Target, a BTB domain-containing protein from Mycenaceae: MSVQTPIELVRSTDFWFDDGTIILQVGNTLYRVYRGLLASRSTVFHDTFSMPQPESTMEEHNQIEGCPVVQLHDKERDFTHFLKALHHYGSYKGMAVSGVMELSSVLRLSDKYDVATLRESMVSILCDIYPSSLDEWLKRDEAVPPGYRIARQDCLTVLNLARELNIRSILPGAMYLVAVTQGLSVLYGGPGKRIRNVDDRKRYTLAFPELMLARRRVAATFLIREEEVDDCENEEGECDTERFCWLAEDLPSEPDPLKGELYWNDFDVCSPCLEQARETYNEAREELWDSLPDIFDLGTWEELLA

Starting design, a 66-residue minibinder: MSSYIEEQRERTKKFIDRLVSKGVVKRLLGSRLSPEKVDNLIENLEILGLERPVPRGFAEYLRENR

Backbone model:
């Protein structure tokens, strides 16, 4: 026969207002905050507080310091991030978050508690970091908000979050980054280290061989050409000799043609042939980008953006 | 996508045909490419031809004249 020790409740150090009108219990943490703020920002809390109070909520043993205690079943860390966001002064547009974990906490709870403007702000940050055009994709480092830290594993977290919350436009870019940074390990990892959605695991698995070959083709496609340029400045065949010599090298088996620029200085061809090569490369990158949703069986960009 | 794939196959074939017809491949292969580099070349051309094998005669030509 065992005696169960009572769990000790702890007051939040950041969210305990002496004039607060309600206490929220999340796990073992108590938050003393304002009914009015919650209701003004969240339609879920607004509707909940507009309903007649149950007798159990009004009982003295369900109160602390004269405030009713309401239990919520969220994770404490997520709810602390959510309360921080709810107490942000002014517009949520441009609100700072420190990285994917804080963003995911705020986004999940703003979706759950229907804080539409906050949810929209968090989605906007994701859409800036994971854009739907190649031009923006190639400059995505510049779209990262101040104070937001990017980590290598972020793309897997973002992929799972996007599927969970149906943020469709960011799925192809997130899935691409998982493929080029994590490979097949994300099919077999533990809960936080794998693609969670079963259908997305199928999409990823079926796409992975095709994508790997497409990446290699796009990365090297400038080395072949259908037609020579009319204004080649080198002797006949010299610029094609350079192309042929490059084709005989051990080219990367896992290139990322959707990242940055090539080191064109190493490609020893004349200026007109170099410009032709750069144009061919850029066109191939656009084709790969345009095809990403199809490669992953996600539909079309038009469908994902609708 | 199938039209993109077909375009890449045709580009690769035309490039190979031009280099062969001008004798560029034979000249460059003369005494200059190791067996490893010939194998790289064949693999890279196959990737650029979108998984279709390099024409059988061309692959044999490269291996015999390296």
């Amino acid at each position: 026969m065992s005696v169960q020790t009572p769990i000790e409740l702890v007051r939040s150090t950041d969210f305990w207002f002496d004039d607060g009108t309600i206490i929220l219990q999340v796990g073992n943490t108590l938050y003393r905050v304002y009914r009015g703020l919650l209701a003004s920002r969240s339609t879920v809390f607004h509707d909940t507080f507009s309903m007649p109070q149950p007798e159990s909520t009004m009982e003295e043993h369900n109160q602390i310091e004269g405030c009713p205690v309401v239990q919520l079943h969220d994770k404490e860390r997520d709810f602390t991030h959510f309360l921080k966001a709810l107490h942000h002064y002014g517009s949520y547009k441009g609100m700072a978050v420190s990285g994917v974990m804080e963003l995911s906490s705020v986004l999940r709870l703003s979706d759950k508690y229907d804080v539409a403007t906050l949810r929209e702000s968090m989605v906007s940050i994701l859409c800036d970091i994971y854009p739907s055009s190649l031009d923006e994709w190639l400059k995505r480092d510049e779209a990262v908000p101040p104070g937001y830290r990017i980590a290598r594993q972020d793309c897997l977290t973002v992929l799972n979050l996007a599927r969970e919350l149906n943020i469709r436009s960011i799925l192809p870019g997130a899935m691409y980054l998982v493929a080029v940074t994590q490979g097949l390990s994300v099919l077999y990892g533990g809960p936080g280290k794998r693609i969670r959605n079963v259908d997305d695991r199928k999409r990823y698995t079926l796409a992975f061989p095709e994508l790997m070959l497409a990446r290699r083709r796009v990365a090297a496609t400038f080395l072949i050409r259908e037609e020579e340029v009319d204004d080649c400045e080198n002797e006949e065949g010299e610029c094609d000799t350079e192309r042929f010599c490059w084709l005989a090298e051990d080219l990367p088996s896992e290139p990322d043609p959707l990242k940055g620029e090539l080191y064109w200085n190493d490609f020893d061809v004349c200026s007109p042939c170099l410009e032709q090569a750069r144009e061919t490369y850029n066109e191939a990158r656009e084709e790969l980008w345009d095809s990403l949703p199809d490669i992953f069986d996600l539909g079309t960009w038009e469908e994902l953006l609708a | 996508m199938s039209s993109y794939i077909e375009e890449q196959r045709e580009r690769t074939k035309k490039f190979i045909d031009r280099l062969v017809s001008k004798g560029v491949v034979k000249r460059l292969l003369g005494s200059r490419l190791s067996p490893e580099k010939v194998d790289n070349l064949i693999e890279n051309l196959e990737i650029l031809g979108l998984e279709r094998p390099v024409p059988r005669g061309f692959a044999e030509y490269l291996r015999e004249n390296r």

The site centres on two helical stretches of the target, around Leu213–Leu223 and Asp240–Ala248, with their adjoining loops and a helix carrying Glu287. It mixes hydrophobic side chains (Ile224, Phe244, Leu247) with charged ones. Residues numbered above 200 belong to the target, and the others named here to the binder.

However plausible they seem, all the structures and binding effects here are computed predictions, not measurements. Each candidate is compared with its template, the best design so far.

## Candidate 1

Q: Would R11V, K37Y and I47Y compromise the binder's hold?

A: Yes, severely, by prediction. In the template, Arg11 hydrogen-bonds to target Thr221 and Ile224, Lys37 pairs with Glu249, and Ile47 rests against Arg216 and Arg217. The candidate has no reliable pose, so the damage cannot be assigned among these three positions.

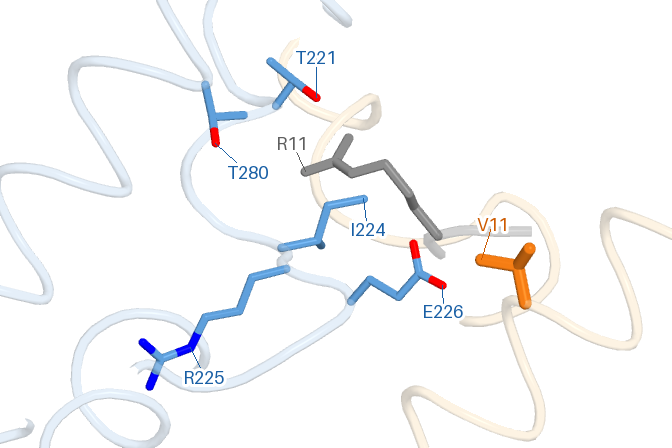
R11V laid onto the template's pose, old side chain gray and new orange, with target Thr221, Ile224 and Glu226 in blue. These views use one predicted model apiece and draw its polar contacts as dashes; the text follows the consensus of the predictions, so the two can differ.

## Candidate 2

Q: Where does M1V with L33E land relative to the template?

A: Below it in predicted binding. Both original loop residues only graze the target, Met1 at Ser291 and Leu33 at Phe244 and Ala248. A carboxylate beside that hydrophobic pair may be costly, but the new complex is too uncertain to confirm this.

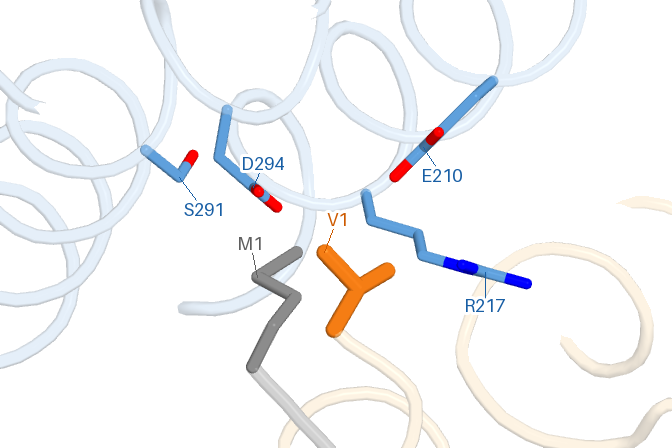
M1V with target Arg217, Ser291 and Asp294.

## Candidate 3

Q: Would I regret ordering N44Q with L50R?

A: Probably; predicted binding gets worse. Asn44, in helix 3, hydrogen-bonds to the target backbone at Leu247 and Glu249, while loop residue Leu50 lies against Arg217. No dependable pose emerges. Glutamine may overreach those backbone groups, and Arg50 may repel Arg217.

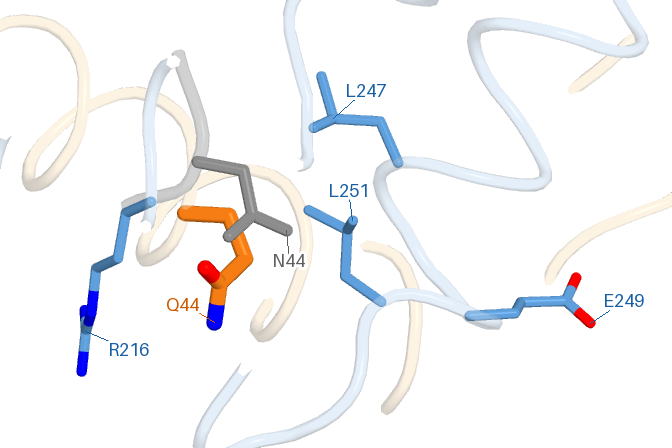
N44Q with target Leu247, Glu249 and Leu251.

## Candidate 4

Q: Are R11K and S21E likely to loosen the binder's grip?

A: Unlikely; it is predicted to tighten. In helix 1, Lys11 gives up arginine's hydrogen bonds and lies along target Ile224, Arg225 and Glu226, while position 21 has no lasting contact before or after. Lysine may fit this loop more easily, although neither edit is tested alone. Both enter the template.

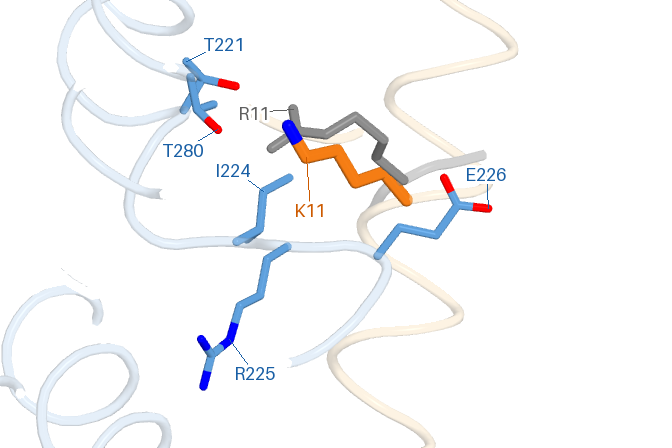
R11K with target Thr221, Ile224, Arg225 and Glu226.

## Candidate 5

Q: Where do K14Y and K22E place the design?

A: Far below the template, as modelled, with no trustworthy pose. The edits remove helix 1 salt bridges, from Lys14 to target Glu226 and from Lys22 to Glu228 and Glu236. Losing two positive charges and adding a negative one plausibly suits these acidic loops badly.

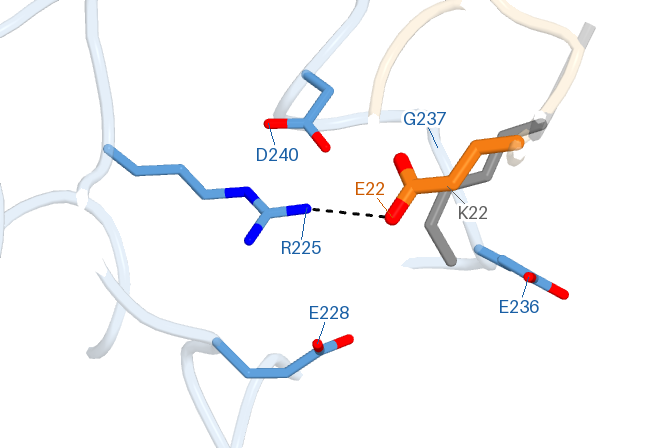
K22E with target Glu228, Glu236 and Asp240.

## Candidate 6

Q: Is Y4W with S34T an order I'd regret?

A: No, predicted binding improves. Tyr4, early in helix 1, touches target Arg217 and Glu287; Trp4 keeps both and adds Val218, Thr221 and Ala284. Binder Met1 also gains a backbone hydrogen bond to Glu287, though some packing elsewhere is lost. Loop position 34 stays out of steady contact, so the larger ring is the likelier, though unproven, cause. Both edits carry forward.

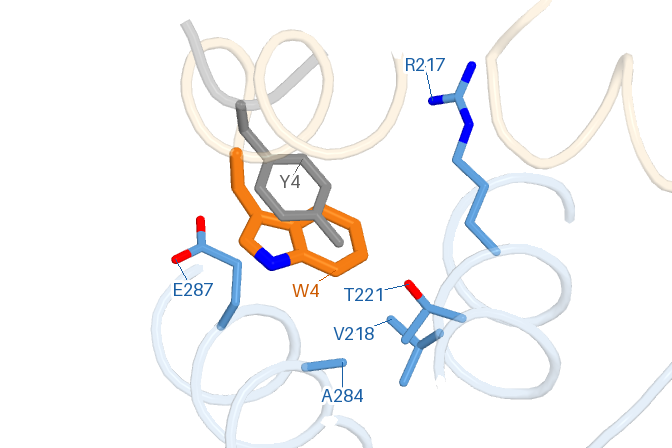
Y4W with target Arg217, Val218, Thr221, Ala284 and Glu287.

## Candidate 7

Q: Would L28M and N40D weaken the hold?

A: Yes, a large loss is predicted. Leu28, in helix 2, meets target Thr241, Phe244 and Cys245. Asn40, in helix 3, hydrogen-bonds to the Ala248 backbone beside Glu249 and Asp250. Aspartate would lose the amide donor and face like charges, a reasonable suspicion that cannot be checked without a reliable pose.

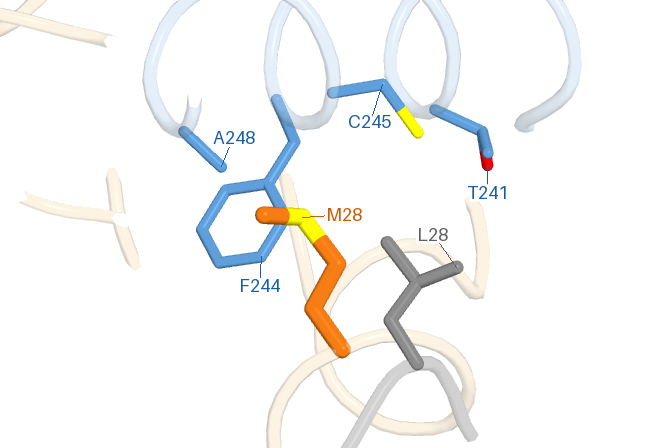
L28M laid onto the template's pose, with target Thr241, Phe244 and Cys245.

## Candidate 8

Q: How does S31K with R52E compare with the template?

A: It comes out above it in predicted binding. Neither position, in helices 2 and 4 respectively, steadily touches the target before or after. Binder Leu33 gains contact with Phe244 and Leu28 loses Thr241, which does not explain the gain. Both edits are kept.

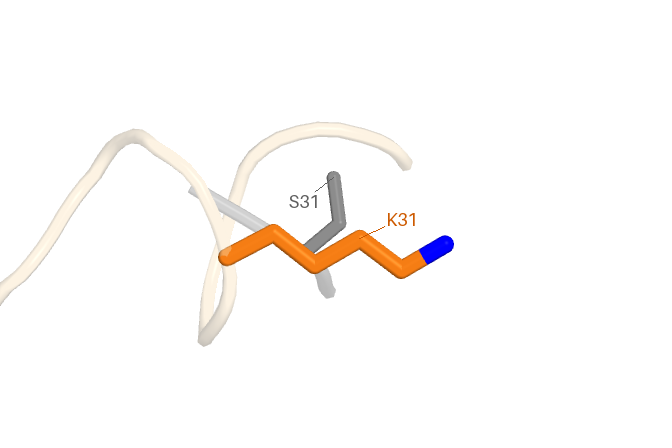
S31K, with no target residue close enough to draw.

## Candidate 9

Q: Would I be sorry to order F15L, L33I and E43D?

A: Probably; predicted binding gets much worse. Phe15, in helix 1, spans target Ile224, Arg225, Asp240, Arg243 and Leu247, whereas leucine reaches only Arg225. The shorter Asp43 loses glutamate's salt bridge to Arg216. Ile33 adds Cys245 and Ala248 to its Phe244 contact, apparently too little to compensate.

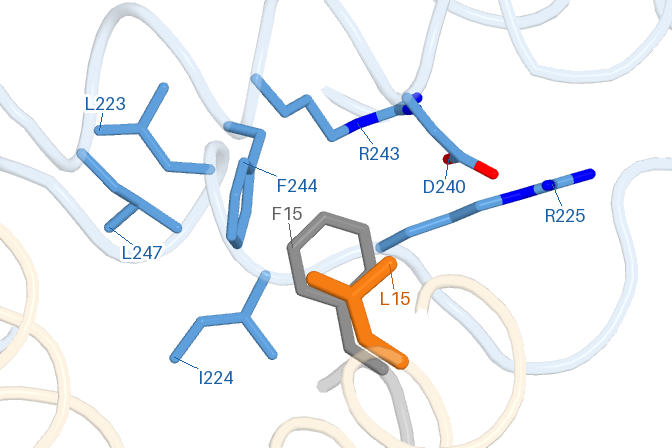
F15L with target Ile224, Arg225, Asp240, Arg243 and Leu247.

## Candidate 10

Q: Do F15S, R32Y and L41V put the hold at risk?

A: Yes, it is expected to weaken greatly. Ser15 retains only target Ile224, and Val41, in helix 3, loses Leu247. Where Arg32 merely brushes Cys245, Tyr32 hydrogen-bonds to its backbone and to Glu249. Lost hydrophobic bulk seems to outweigh those new bonds.

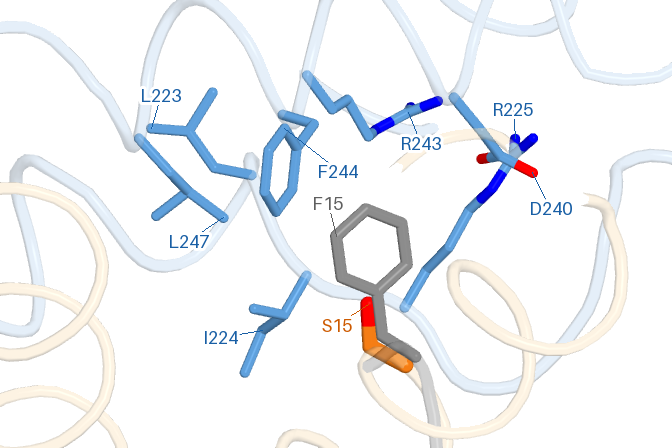
F15S with target Ile224, Arg225, Arg243 and Leu247.

## Candidate 11

Q: Where does the L41I, N44V, L48A candidate land?

A: Far below the template in the predictions, with no settled pose. All three positions line helix 3: Leu41 meets target Phe244, Leu247 and Ala248, Asn44 bonds to the target backbone, and Leu48 covers Ala220 and Thr221. Valine's side chain cannot hydrogen-bond, alanine has little reach and isoleucine branches differently, so each could contribute.

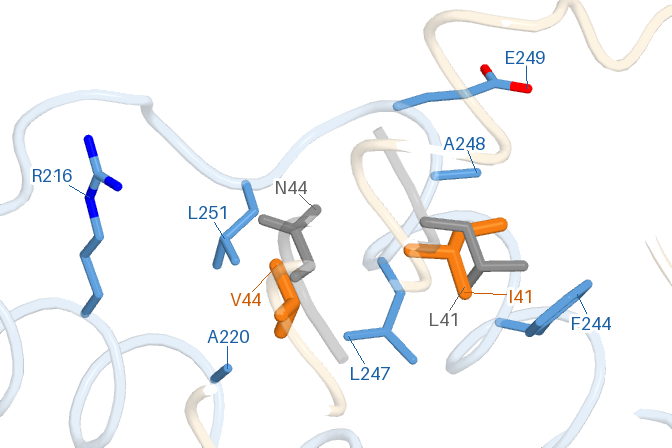
N44V and L41I with target Phe244, Leu247, Ala248 and Glu249.

## Candidate 12

Q: Binding-wise, would I regret L28A with E51D?

A: Probably; the prediction worsens. Ala28 still touches target Phe244, and loop position 51 has no steady contact either way. Elsewhere, binder Met1 loses its Glu287 hydrogen bond and Trp4 loses Val218, but contacts at the edited positions offer no explanation.

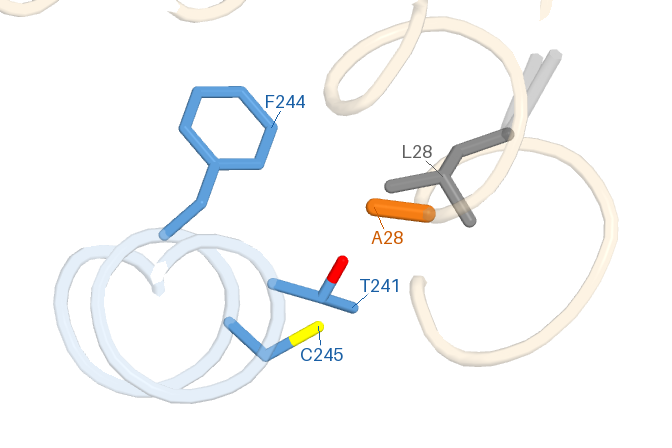
L28A with target Thr241, Phe244 and Cys245.

## Candidate 13

Q: Would L28A, E46R and P55L compromise the hold?

A: Unlikely; the modelled hold tightens. Ala28 again keeps target Phe244, while positions 46 (helix 3) and 55 (helix 4) stay out of steady contact. Since L28A also appears in candidate 12, the accompanying edits presumably make the difference. Replacing proline might steady helix 4, but the contacts reveal no cause. All three edits join the template.

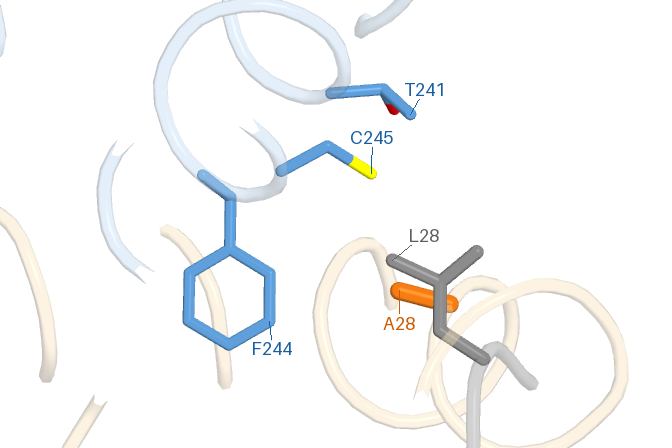
L28A beside target Thr241, Phe244 and Cys245.

## Candidate 14

Q: Where does F15S with L19F stand against the template?

A: Below it, by prediction. Ser15 keeps target Ile224 and hydrogen-bonds to the Arg225 backbone, but loses the ring's packing against Arg225 and Arg243. One turn along, Phe19 touches Asp240 and Phe244 just as leucine does, so a ring there apparently cannot replace the one at 15.

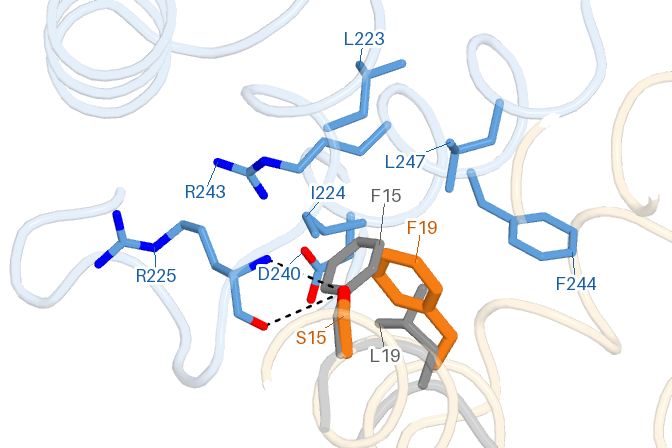
F15S and L19F with target Ile224, Arg225, Asp240, Arg243 and Phe244.

## Candidate 15

Q: Is M1V with L41T something I'd regret ordering?

A: Probably; computed binding declines. Val1 only skims target Ser291, losing Met1's Ala214 contact and backbone hydrogen bond to Glu287. Thr41 keeps Phe244 but loses Leu247 and Ala248, suggesting it is too small and polar for this patch. Either edit could be responsible.

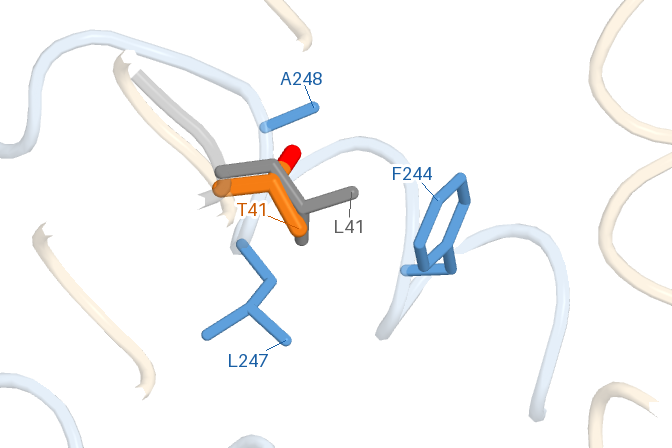
L41T with target Phe244, Leu247 and Ala248.

## What the target wants

The best design is candidate 13: MSSWIEEQREKTKKFIDRLVEKGVVKRALGKRLTPEKVDNLIENLRILGLEEPVLRGFAEYLRENR

It carries Y4W, R11K, S21E, L28A, S31K, S34T, E46R, R52E and P55L. Its interface is confidently modelled, and its predicted binding is far better than the starting design's.

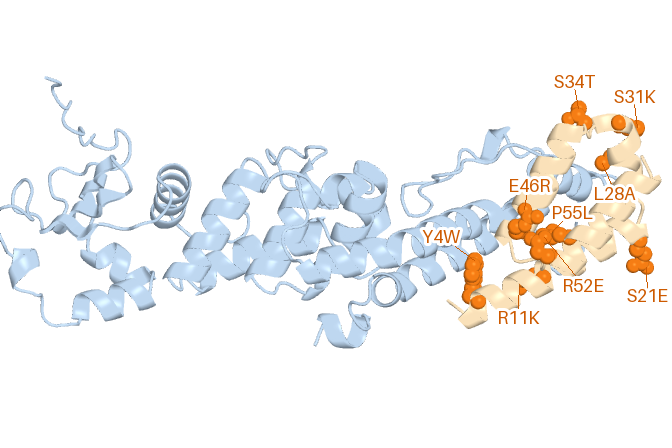
The final complex, target pale blue and binder pale orange, with side chains that differ from the start as orange spheres.

The predictions favor large aromatics on binder helix 1: Trp4 between target Val218 and Glu287, and Phe15 against Ile224, Arg225 and Arg243. They also favor hydrophobic cover over target Phe244, from Leu19, Val25, Leu33 and Leu41, although alanine can suffice at 28.

Around this packing, the favored designs keep Lys11, Lys14, Arg18 and Lys22 toward the target's acidic loops. On helix 3, they keep the amides of Asn40 and Asn44 for backbone hydrogen bonds, Lys37 and Glu43 for salt bridges to Glu249 and Arg216, and Ile47 and Leu48 for packing.

Because the edits come in groups, each rule is an inference. The predictions argue against shrinking positions 15 or 41, replacing Asn44 or Met1, and placing acids at 22, 33 or 40, where they would face acidic or hydrophobic parts of the target.